User: The target is a methyltransferase family protein from Wenjunlia tyrosinilytica.

Target sequence: MKPDAVTTAGDAKGQTATSFAPEASDADPPSPNAIFELTSAYRASRVLTAAVELDLFGMLAAGPAGEERIREELGLHPRGAGDFLDALVVLGLLERADGEYRNSPLSARYLDRGQPTYLGGCAELSASTVFPAWARLTTALRTGEPQVEPPSDDTRGRIRQEDPDRFRRFLSSMDAVNGRLAEELARCVDWSRYG

Starting nanobody, numbered sequentially along the chain: DVQLVESGGGLVQPGGSLRLSCAASGDLGLILAIGWYRQAPGKQRELVATIRLVIGIKYADSVKGRFTISRDNAKNTVYLQMNSLRPEDTAVYYCNAIVLGDFVSLYDYWGQGTLVTVSS

Computed backbone of the complex, before any changes:
Amino acid sequence: MKPDAVTTAGDAKGQTATSFAPEASDADPPSPNAIFELTSAYRASRVLTAAVELDLFGMLAAGPAGEERIREELGLHPRGAGDFLDALVVLGLLERADGEYRNSPLSARYLDRGQPTYLGGCAELSASTVFPAWARLTTALRTGEPQVEPPSDDTRGRIRQEDPDRFRRFLSSMDAVNGRLAEELARCVDWSRYG
Amino acid sequence: DVQLVESGGGLVQPGGSLRLSCAASGDLGLILAIGWYRQAPGKQRELVATIRLVIGIKYADSVKGRFTISRDNAKNTVYLQMNSLRPEDTAVYYCNAIVLGDFVSLYDYWGQGTLVTVSS
């Protein structure tokens, strides 16, 4: 049960005695949209990380391709493939012209495995290890136990090559849930390569 | 169901200003992009301004510096502030939202449009 009110401490500086907001009027209720957006927020991340897992951006580094060729080369079922690619376009990770897709400047620089600036290893580990652990957050909060499975050797090696300190700091703030995972992810990037 | 309702159109003299509003209701899910398109008589619908989830705001070249798009998340409303209006800005303005649903379904929602006329 939430407290009915929140007291804002204002010692001698408070001009009003209001410790609480006035009771809300039914005439202007807040929109529920923020709740819907929060509950759906993971979908954009999964679209990005699925594209990285498929090596879509590496495939398109050779040049633009239509949906059919993308499906054939990546082994995609026709159901949903077009919407998936178009979601990447709206997210700014692909561009579409004349029925063909190509990497955007953003994905060409950071999501093509051939580039020294490649960040996709962190996305691979996020999809394979970090996201499943987050799916078990409620259990971790109730038990105090880690909810992780180890990443694959290939994913672990690529993460160590990208940004171990940034990734480690991001995950260490969640140490109660994923402490071991945070340290493994932080070791995945060789910062000397970004020098 | 999802609804987008535009308002704020009207007749204005060249050099004037208008502010368009788009009130969104219903379960929109994850909005990947929301913004404004316009269609002048006899022409194709064209982008005016859009707020994109990751890469931010985009304006058509023809409106840069004159139009500003903004969003009030608390009211689930998108605004287009149009300044220094020109006769060539005359069009029906449409609100558009692109939404990512379940099973990677991509939904393209449109409002009914609001007419803006810039004439002396």
């Amino acid at each position: 049960m939430k407290p009915d009110a929140v007291t804002t401490a204002g010692d001698a500086k408070g001009q009003t005695a209001t410790s609480f907001a006035p009771e809300a009027s039914d005439a202007d209720p807040p929109s529920p949209n923020a709740i819907f957006e929060l509950t759906s927020a993971y979908r954009a991340s999964r679209v990005l990380t699925a594209a990285v897992e498929l090596d879509l951006f590496g495939m398109l580094a050779a040049g633009p391709a239509g949906e059919e060729r993308i499906r054939e080369e990546l082994g995609l079922h026709p159901r949903g493939a077009g919407d998936f690619l178009d979601a990447l376009v709206v997210l700014g990770l692909l561009e579409r012209a004349d029925g063909e897709y190509r990497n955007s400047p953003l994905s060409a620089r950071y999501l093509d495995r051939g580039q020294p600036t490649y960040l996709g290893g962190c996305a691979e580990l996020s999809a394979s290890t970090v996201f499943p652990a987050w799916a078990r957050l409620t259990t971790a909060l109730r038990t105090g136990e880690p909810q992780v499975e180890p990443p694959s050797d290939d994913t672990r090696g690529r993460i160590r090559q990208e940004d171990p300190d940034r990734f480690r700091r991001f995950l260490s703030s969640m140490d109660a849930v994923n402490g071991r995972l945070a340290e493994e992810l932080a070791r995945c990037v060789d910062w000397s390569r970004y020098g | 169901d999802v609804q987008l309702v535009e308002s704020g159109g009207g007749l204005v003299q060249p050099g004037g200003s208008l502010r368009l509003s788009c009130a969104a209701s219903g379960d929109l899910g994850l909005i990947l992009a929301i913004g404004w398109y316009r269609q002048a008589p006899g022409k194709q619908r064209e982008l005016v301004a859009t707020i994109r989830l990751v890469i931010g705001i985009k304006y058509a070249d023809s409106v840069k510096g004159r139009f500003t798009i903004s969003r009030d998340n608390a009211k689930n409303t998108v605004y287009l502030q149009m300044n220094s209006l020109r006769p060539e800005d005359t069009a029906v303005y449409y609100c558009n939202a692109i939404v990512l649903g379940d099973f990677v379904s991509l939904y393209d929602y449109w409002g009914q449009g609001t007419l803006v006329t810039v004439s002396s």

Reply: All structures and binding effects here are computed rather than measured, and they may be mistaken.

User: In the binder's CDR2, R52 grazes the target's V90, and I57 has no steady contact. Is R52L/I57P predicted to make this binder stickier?

Reply: No, far less sticky in the prediction, with no reliable pose. The lost contact seems too slight to explain that. Proline may distort the binder's backbone, but the two swaps are not tested separately. The starting design remains the current lead.

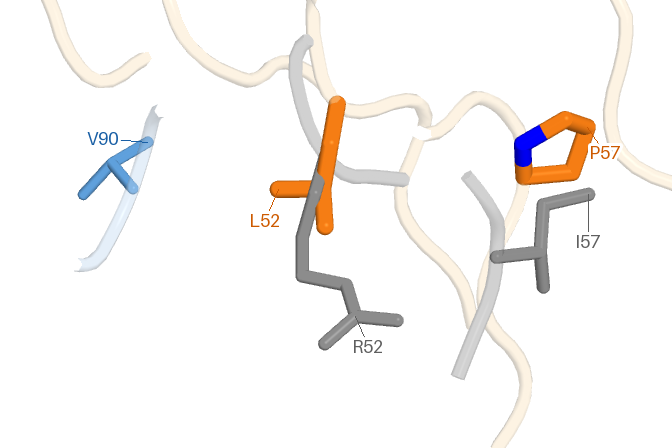
R52L/I57P near target V90, with old side chains in gray, new ones in orange and target residues in blue. The close-ups each come from a single predicted structure, whose polar contacts are dashed; a bond that most other predictions lack is treated as absent in the text.

User: The binder's I31, in CDR1, only brushes target E37. Rate I31Q as positive, negative, or null for predicted affinity.

Reply: Null, most likely. Q31 hydrogen-bonds to the target's N33 and E37, but those bonds may merely replace ones the same groups made with water. The swap is not kept.

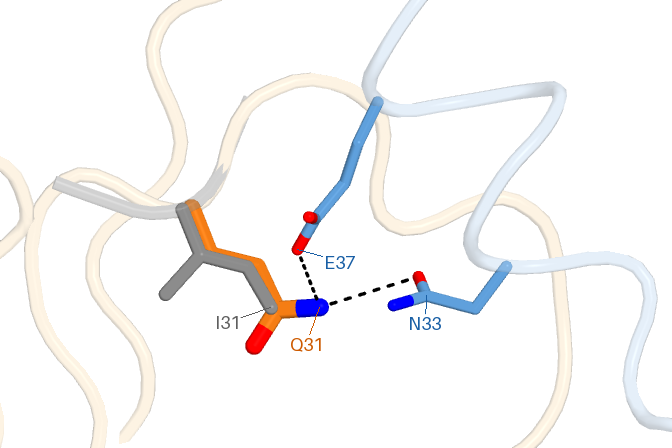
I31Q with target N33 and E37.

User: Next door, the binder's L30 rests against the target's helical S40 and A44. Would L30Q be expected to bind less well than the current lead?

Reply: No; better binding is expected. Q30 keeps both contacts, adds target A41, and hydrogen-bonds to the backbone of A41, R43 and A44. The binder's L32 and V54 also pick up target L91. Glutamine probably suits this spot because it can lie against small side chains while its amide reaches the backbone. This variant becomes the current lead.

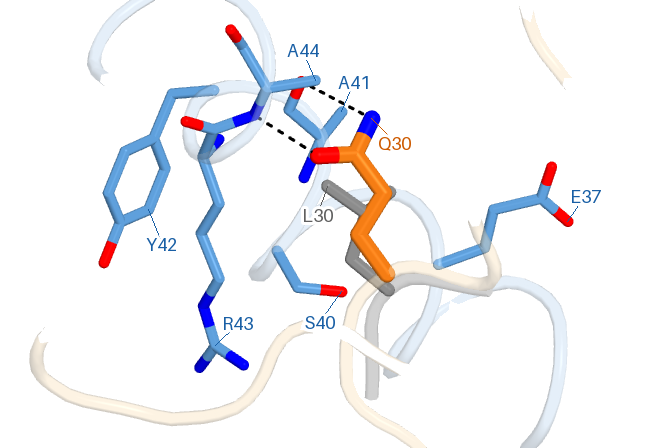
L30Q with target E37 and S40 through A44.

User: The binder's L32, also in CDR1, sits on a hydrophobic patch of target A87, V90 and L91. Is L32F predicted to be stickier?

Reply: No, it is predicted to be less sticky. F32 keeps the patch and reaches target A44, but the pose shifts and the binder's Q30 stops packing there. The ring may crowd its neighbor, so leucine stays.

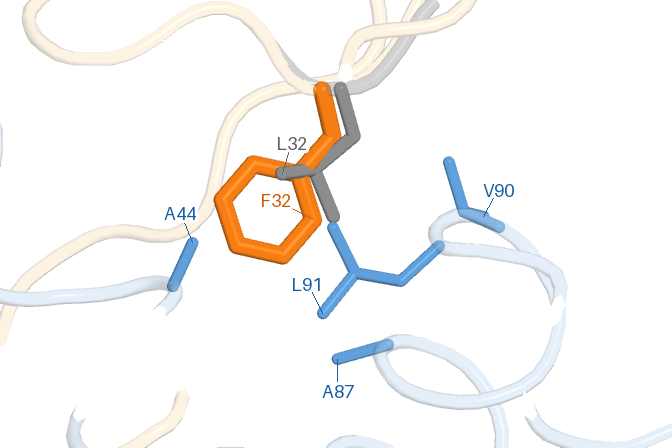
L32F with target A44, A87, V90 and L91.

User: The binder's G29 makes a backbone hydrogen bond to target S40, and its L53 skims A44 and L91. In CDR3, L100 packs and backbone-bonds to target R43, while L106 does both with D83 and also lies against D86 and A87. How does G29R/L53M/L100Y/L106D rate for predicted affinity?

Reply: Strongly negative, most likely, and the binder cannot be placed with confidence. Aspartate at 106 would put a negative charge beside two target aspartates. Repulsion is plausible, though any of the four swaps could contribute. None is kept.

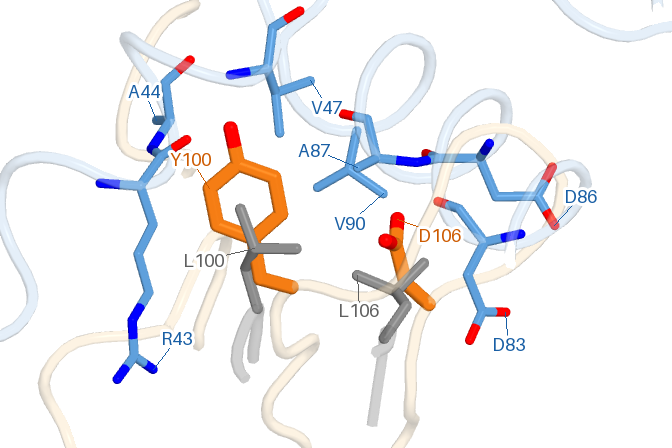
L106D and L100Y laid onto the earlier design's pose, near target R43, D83, D86 and A87.

User: Besides G29 bonding to target S40 and Q30 to the backbone of A41, R43 and A44, the binder has V54 against L91 and V104 against F84. Is weaker binding predicted for G29Y/Q30F/V54G/V104G?

Reply: Yes, much weaker binding is predicted, and no dependable pose emerges. The variant removes the glutamine amide and two hydrophobic side chains while adding two rings to CDR1, so the blame cannot be divided. The current lead stands.

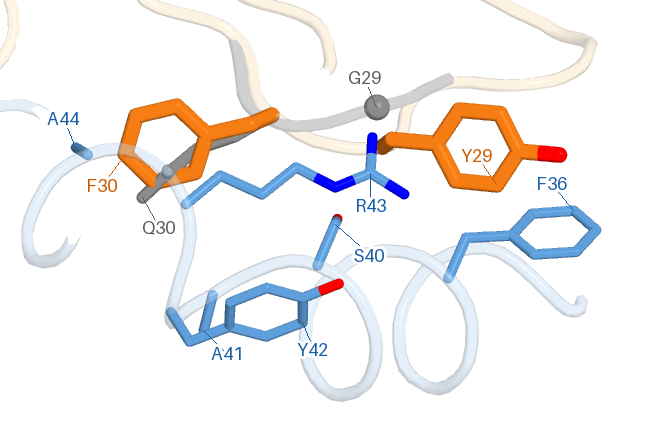
Q30F and G29Y laid onto the earlier design's pose, near target F36 and S40 through A44.

User: What about changing only the binder's G29, with its backbone bond to target S40? Is G29M expected to be stickier?

Reply: No, less sticky is the prediction. M29 loses the bond and only grazes target E37 and S40. Glycine may permit a close approach or a backbone shape that larger residues cannot, which also fits the earlier arginine and tyrosine variants. G29 stays.

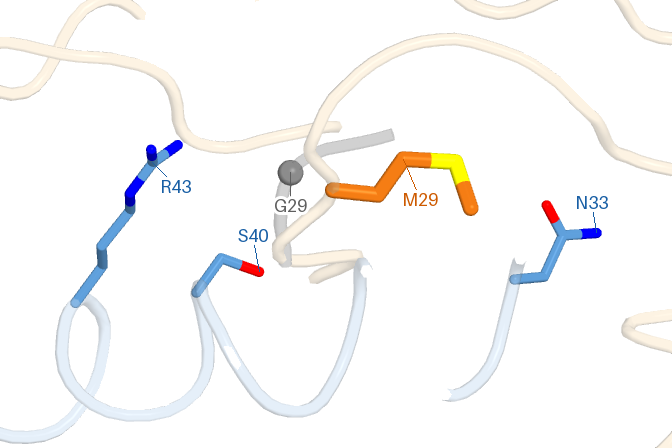
G29M with target N33, S40 and R43.

User: In CDR3, the binder's V104 leans on target F84, and its S105 lightly touches D83. Rate V104I/S105E for predicted affinity.

Reply: Positive, most likely. I104 keeps target F84 and extends to G80, while E105 still only brushes D83. The binder's G101 also gains a backbone hydrogen bond to target R43. Isoleucine's extra carbon may fill the space better, although neither swap is isolated. Both enter the current lead.

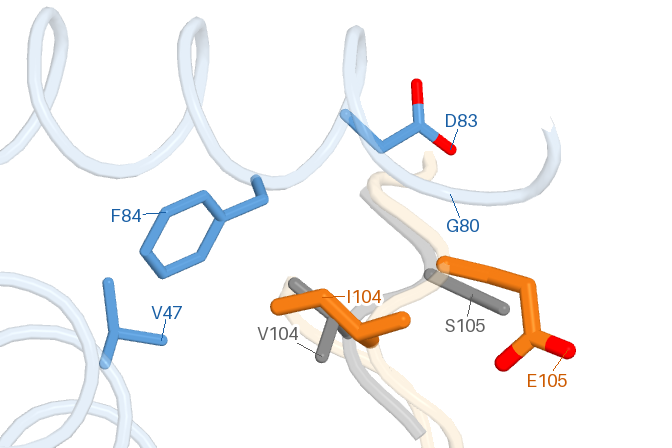
V104I/S105E with target V47, G80, D83 and F84.

User: The binder's Q30 now nestles against target S40, A41, R43 and A44, bonding to the backbone of the last three, and its V54 contacts L91. Would Q30F/V54L be expected to bind less well?

Reply: Yes, far weaker binding is expected. The pose moves, with L54 still on target L91. F30 covers E37, S40, A41 and A44, and its own backbone bonds to S40, but the glutamine's bonds are gone. Their loss is a likely cause, though V54L may contribute. Neither swap is kept.

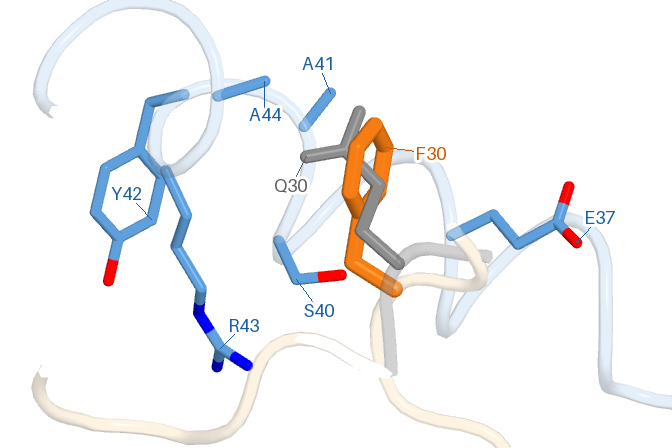
Q30F with target E37 and S40 through A44.

User: The binder's L28 has no steady contact, while Q30 bonds to the target backbone around R43, V54 meets L91, and I104 meets G80 and F84. Is L28F/Q30L/V54I/I104P predicted to be stickier?

Reply: No, it is modelled as less sticky. F28 skims target N33 and F36, I54 skims L91, and P104 retains only F84. L30 packs against S40, A41 and A44 without hydrogen bonds. In the shifted pose, the binder's A74 gains a backbone bond to target S31, but G29 loses its bond to S40. Looser anchoring of CDR1 is one possible reason. The current lead is unchanged.

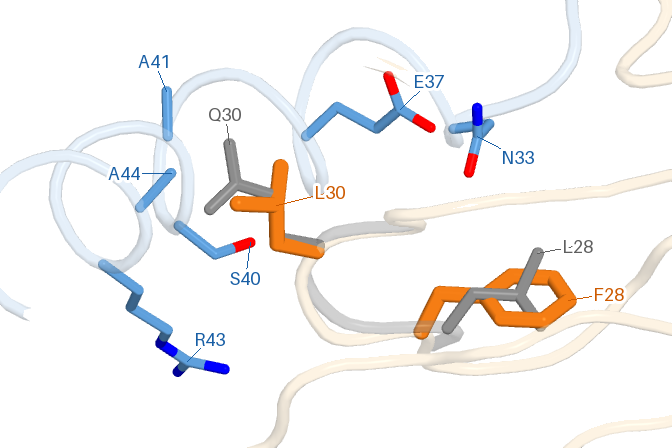
Q30L and L28F near target N33, E37, S40 and A44, with the old binder laid onto the new pose.

User: With the binder's L28 still lacking a steady partner, V54 on target L91, I55 on G92 and CDR3's I98 on V90, how does L28H/V54I/I55L/I98F rate for predicted affinity?

Reply: Positive, most likely. H28 packs against target F36 and E37, while the binder's D27 lets go of F36. L55 and F98 keep their predecessors' partners, and I54 only grazes L91. Histidine's polar ring may suit an aromatic and an acidic neighbor, but no single swap can take the credit. All four join the current lead.

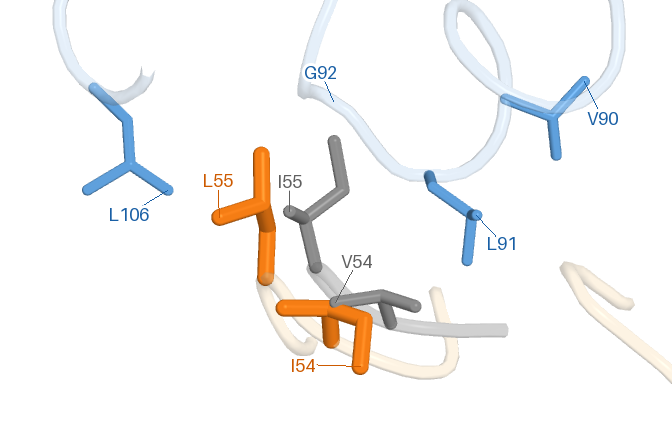
I55L and V54I with the target's V90, L91, G92 and L106.

User: The binder's L100 lies against target R43 and bonds to it through its backbone. Is weaker binding expected from L100Q?

Reply: Yes, weaker binding is predicted. Q100 keeps both interactions, though the pose shifts, so the contacts alone do not explain it. Leucine's shape may fit better along the arginine's nonpolar stem. L100 stays.

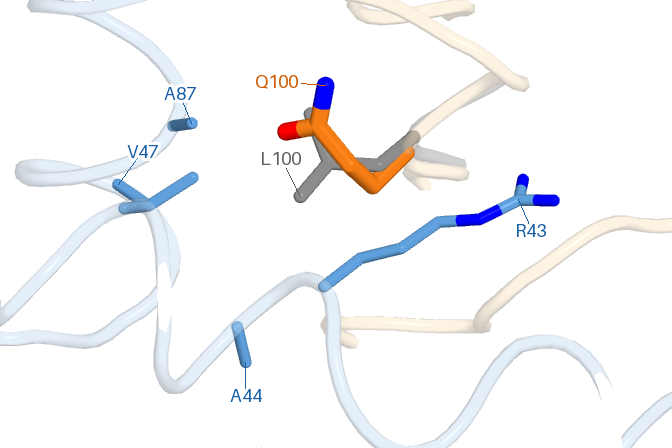
L100Q with target R43, A44, V47 and A87.

User: The binder's D27 brushes target F36, L55 rests on G92, L100 holds R43, and D108 has no steady contact. Is D27N/L55V/L100Y/D108P expected to be stickier?

Reply: No, it is predicted to be far less sticky. N27 and V55 keep the same contacts, and P108 gains none. Y100 retains the backbone bond to target R43 but packs on V47 and A87 instead. The pose shifts, and the binder's I104 leaves target F84. Either the bulky tyrosine or the proline could be displacing CDR3. The variant is dropped.

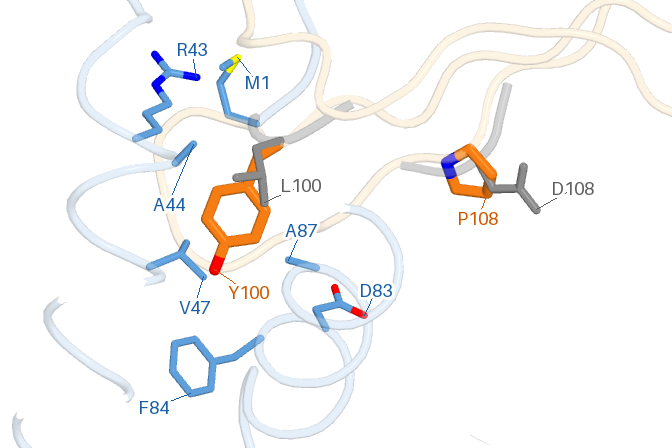
L100Y and D108P with target R43, V47, F84 and A87.

User: The binder's D102 forms a salt bridge with target R43, and I104 sits against G80 and F84. Rate D102T/I104S for predicted affinity.

Reply: Negative, most likely. T102 offers R43 only a hydrogen bond, and S104 merely grazes target D83. Losing the charge pair, the hydrophobic packing or both probably accounts for it. The current lead stands.

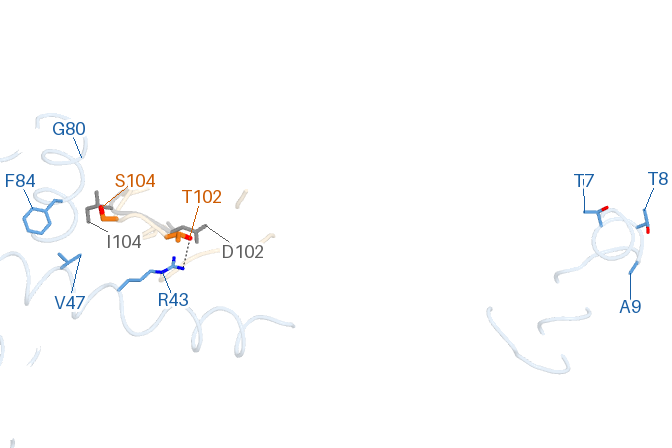
I104S and D102T with target R43, V47, G80 and F84.

User: The binder's Y107, in CDR3, makes no steady target contact. Would Y107W be expected to bind less well?

Reply: No, comparable binding is expected. W107 finds no steady partner either, which probably explains the indifference, although the binder's D27 regains its packing on target F36. The swap is not kept.

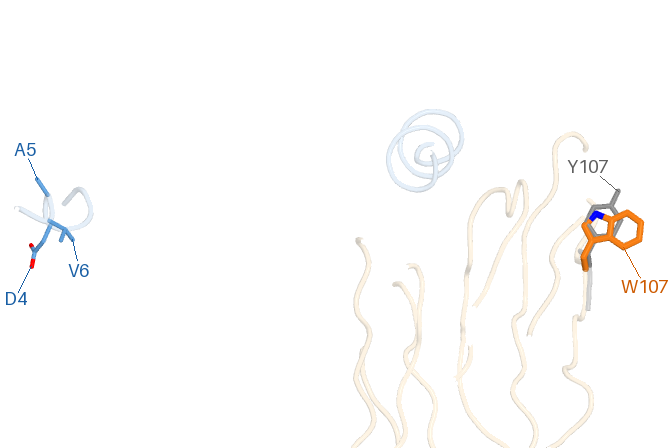
Y107W with target D4, A5 and V6.

User: The binder's L32 covers target A87, V90 and L91, and G101 backbone-bonds to R43. Its L106 bonds to D83 and lies along D83, D86 and A87, while Y109 has no steady contact. Is L32Q/G101S/L106F/Y109E expected to be stickier?

Reply: No, far less sticky in the prediction, without a trustworthy pose. A polar residue on the hydrophobic patch or extra bulk in CDR3 could be responsible, but the effects cannot be separated. None is kept.

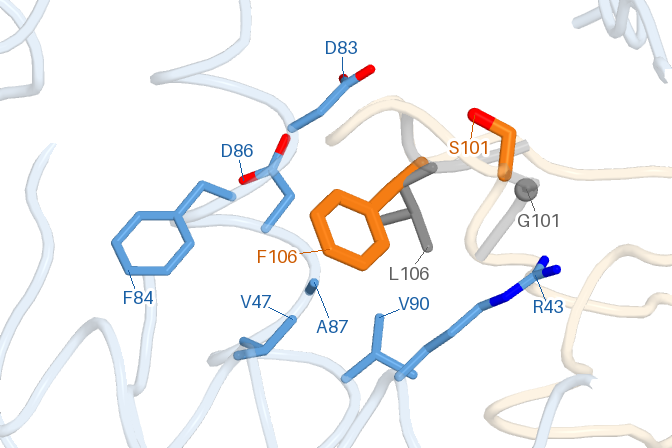
L106F and G101S laid onto the earlier design's pose, near target R43, D83, D86 and A87.

User: Which design comes out best, and what does this target want from a binder?

Reply: The best carries L28H/L30Q/V54I/I55L/I98F/V104I/S105E. It is predicted to bind far better than the start, with a confidently modelled interface.

Final sequence: DVQLVESGGGLVQPGGSLRLSCAASGDHGQILAIGWYRQAPGKQRELVATIRLILGIKYADSVKGRFTISRDNAKNTVYLQMNSLRPEDTAVYYCNAFVLGDFIELYDYWGQGTLVTVSS

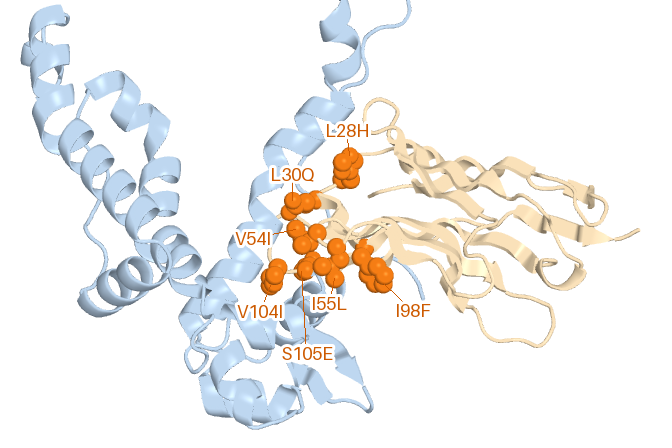
The whole final complex, with the target pale blue, the binder pale orange and side chains that differ from the start as orange spheres.

In CDR1, the predictions favor glutamine at 30, whose amide reaches the backbone of target A41, R43 and A44; this is the one gain traced to a single swap. They also favor glycine at 29 and leucine at 32, the latter on target A87, V90 and L91. Nearby, the binder's H28 meets target F36 and E37, while framework R71 pairs with E37 and N76 touches N33.

In CDR3, the favored arrangement surrounds target R43 with leucine at 100, backbone bonds from 100 and 101, and a negative charge at 102. Hydrophobic binder side chains supply the rest: I104 on target G80 and F84, L106 along D83, D86 and A87, F98 on V90, and CDR2's L55 on G92. Support for most of these comes only from contacts or combined swaps.

The predictions disfavor methionine at binder position 29, phenylalanine at 32 and glutamine at 100. Less directly, they warn against hydrophobic replacements for Q30, small residues at 104, and the prolines tried in and around the binding loops. Extra hydrogen bonds from 31 and a larger ring at 107 bring no clear predicted gain.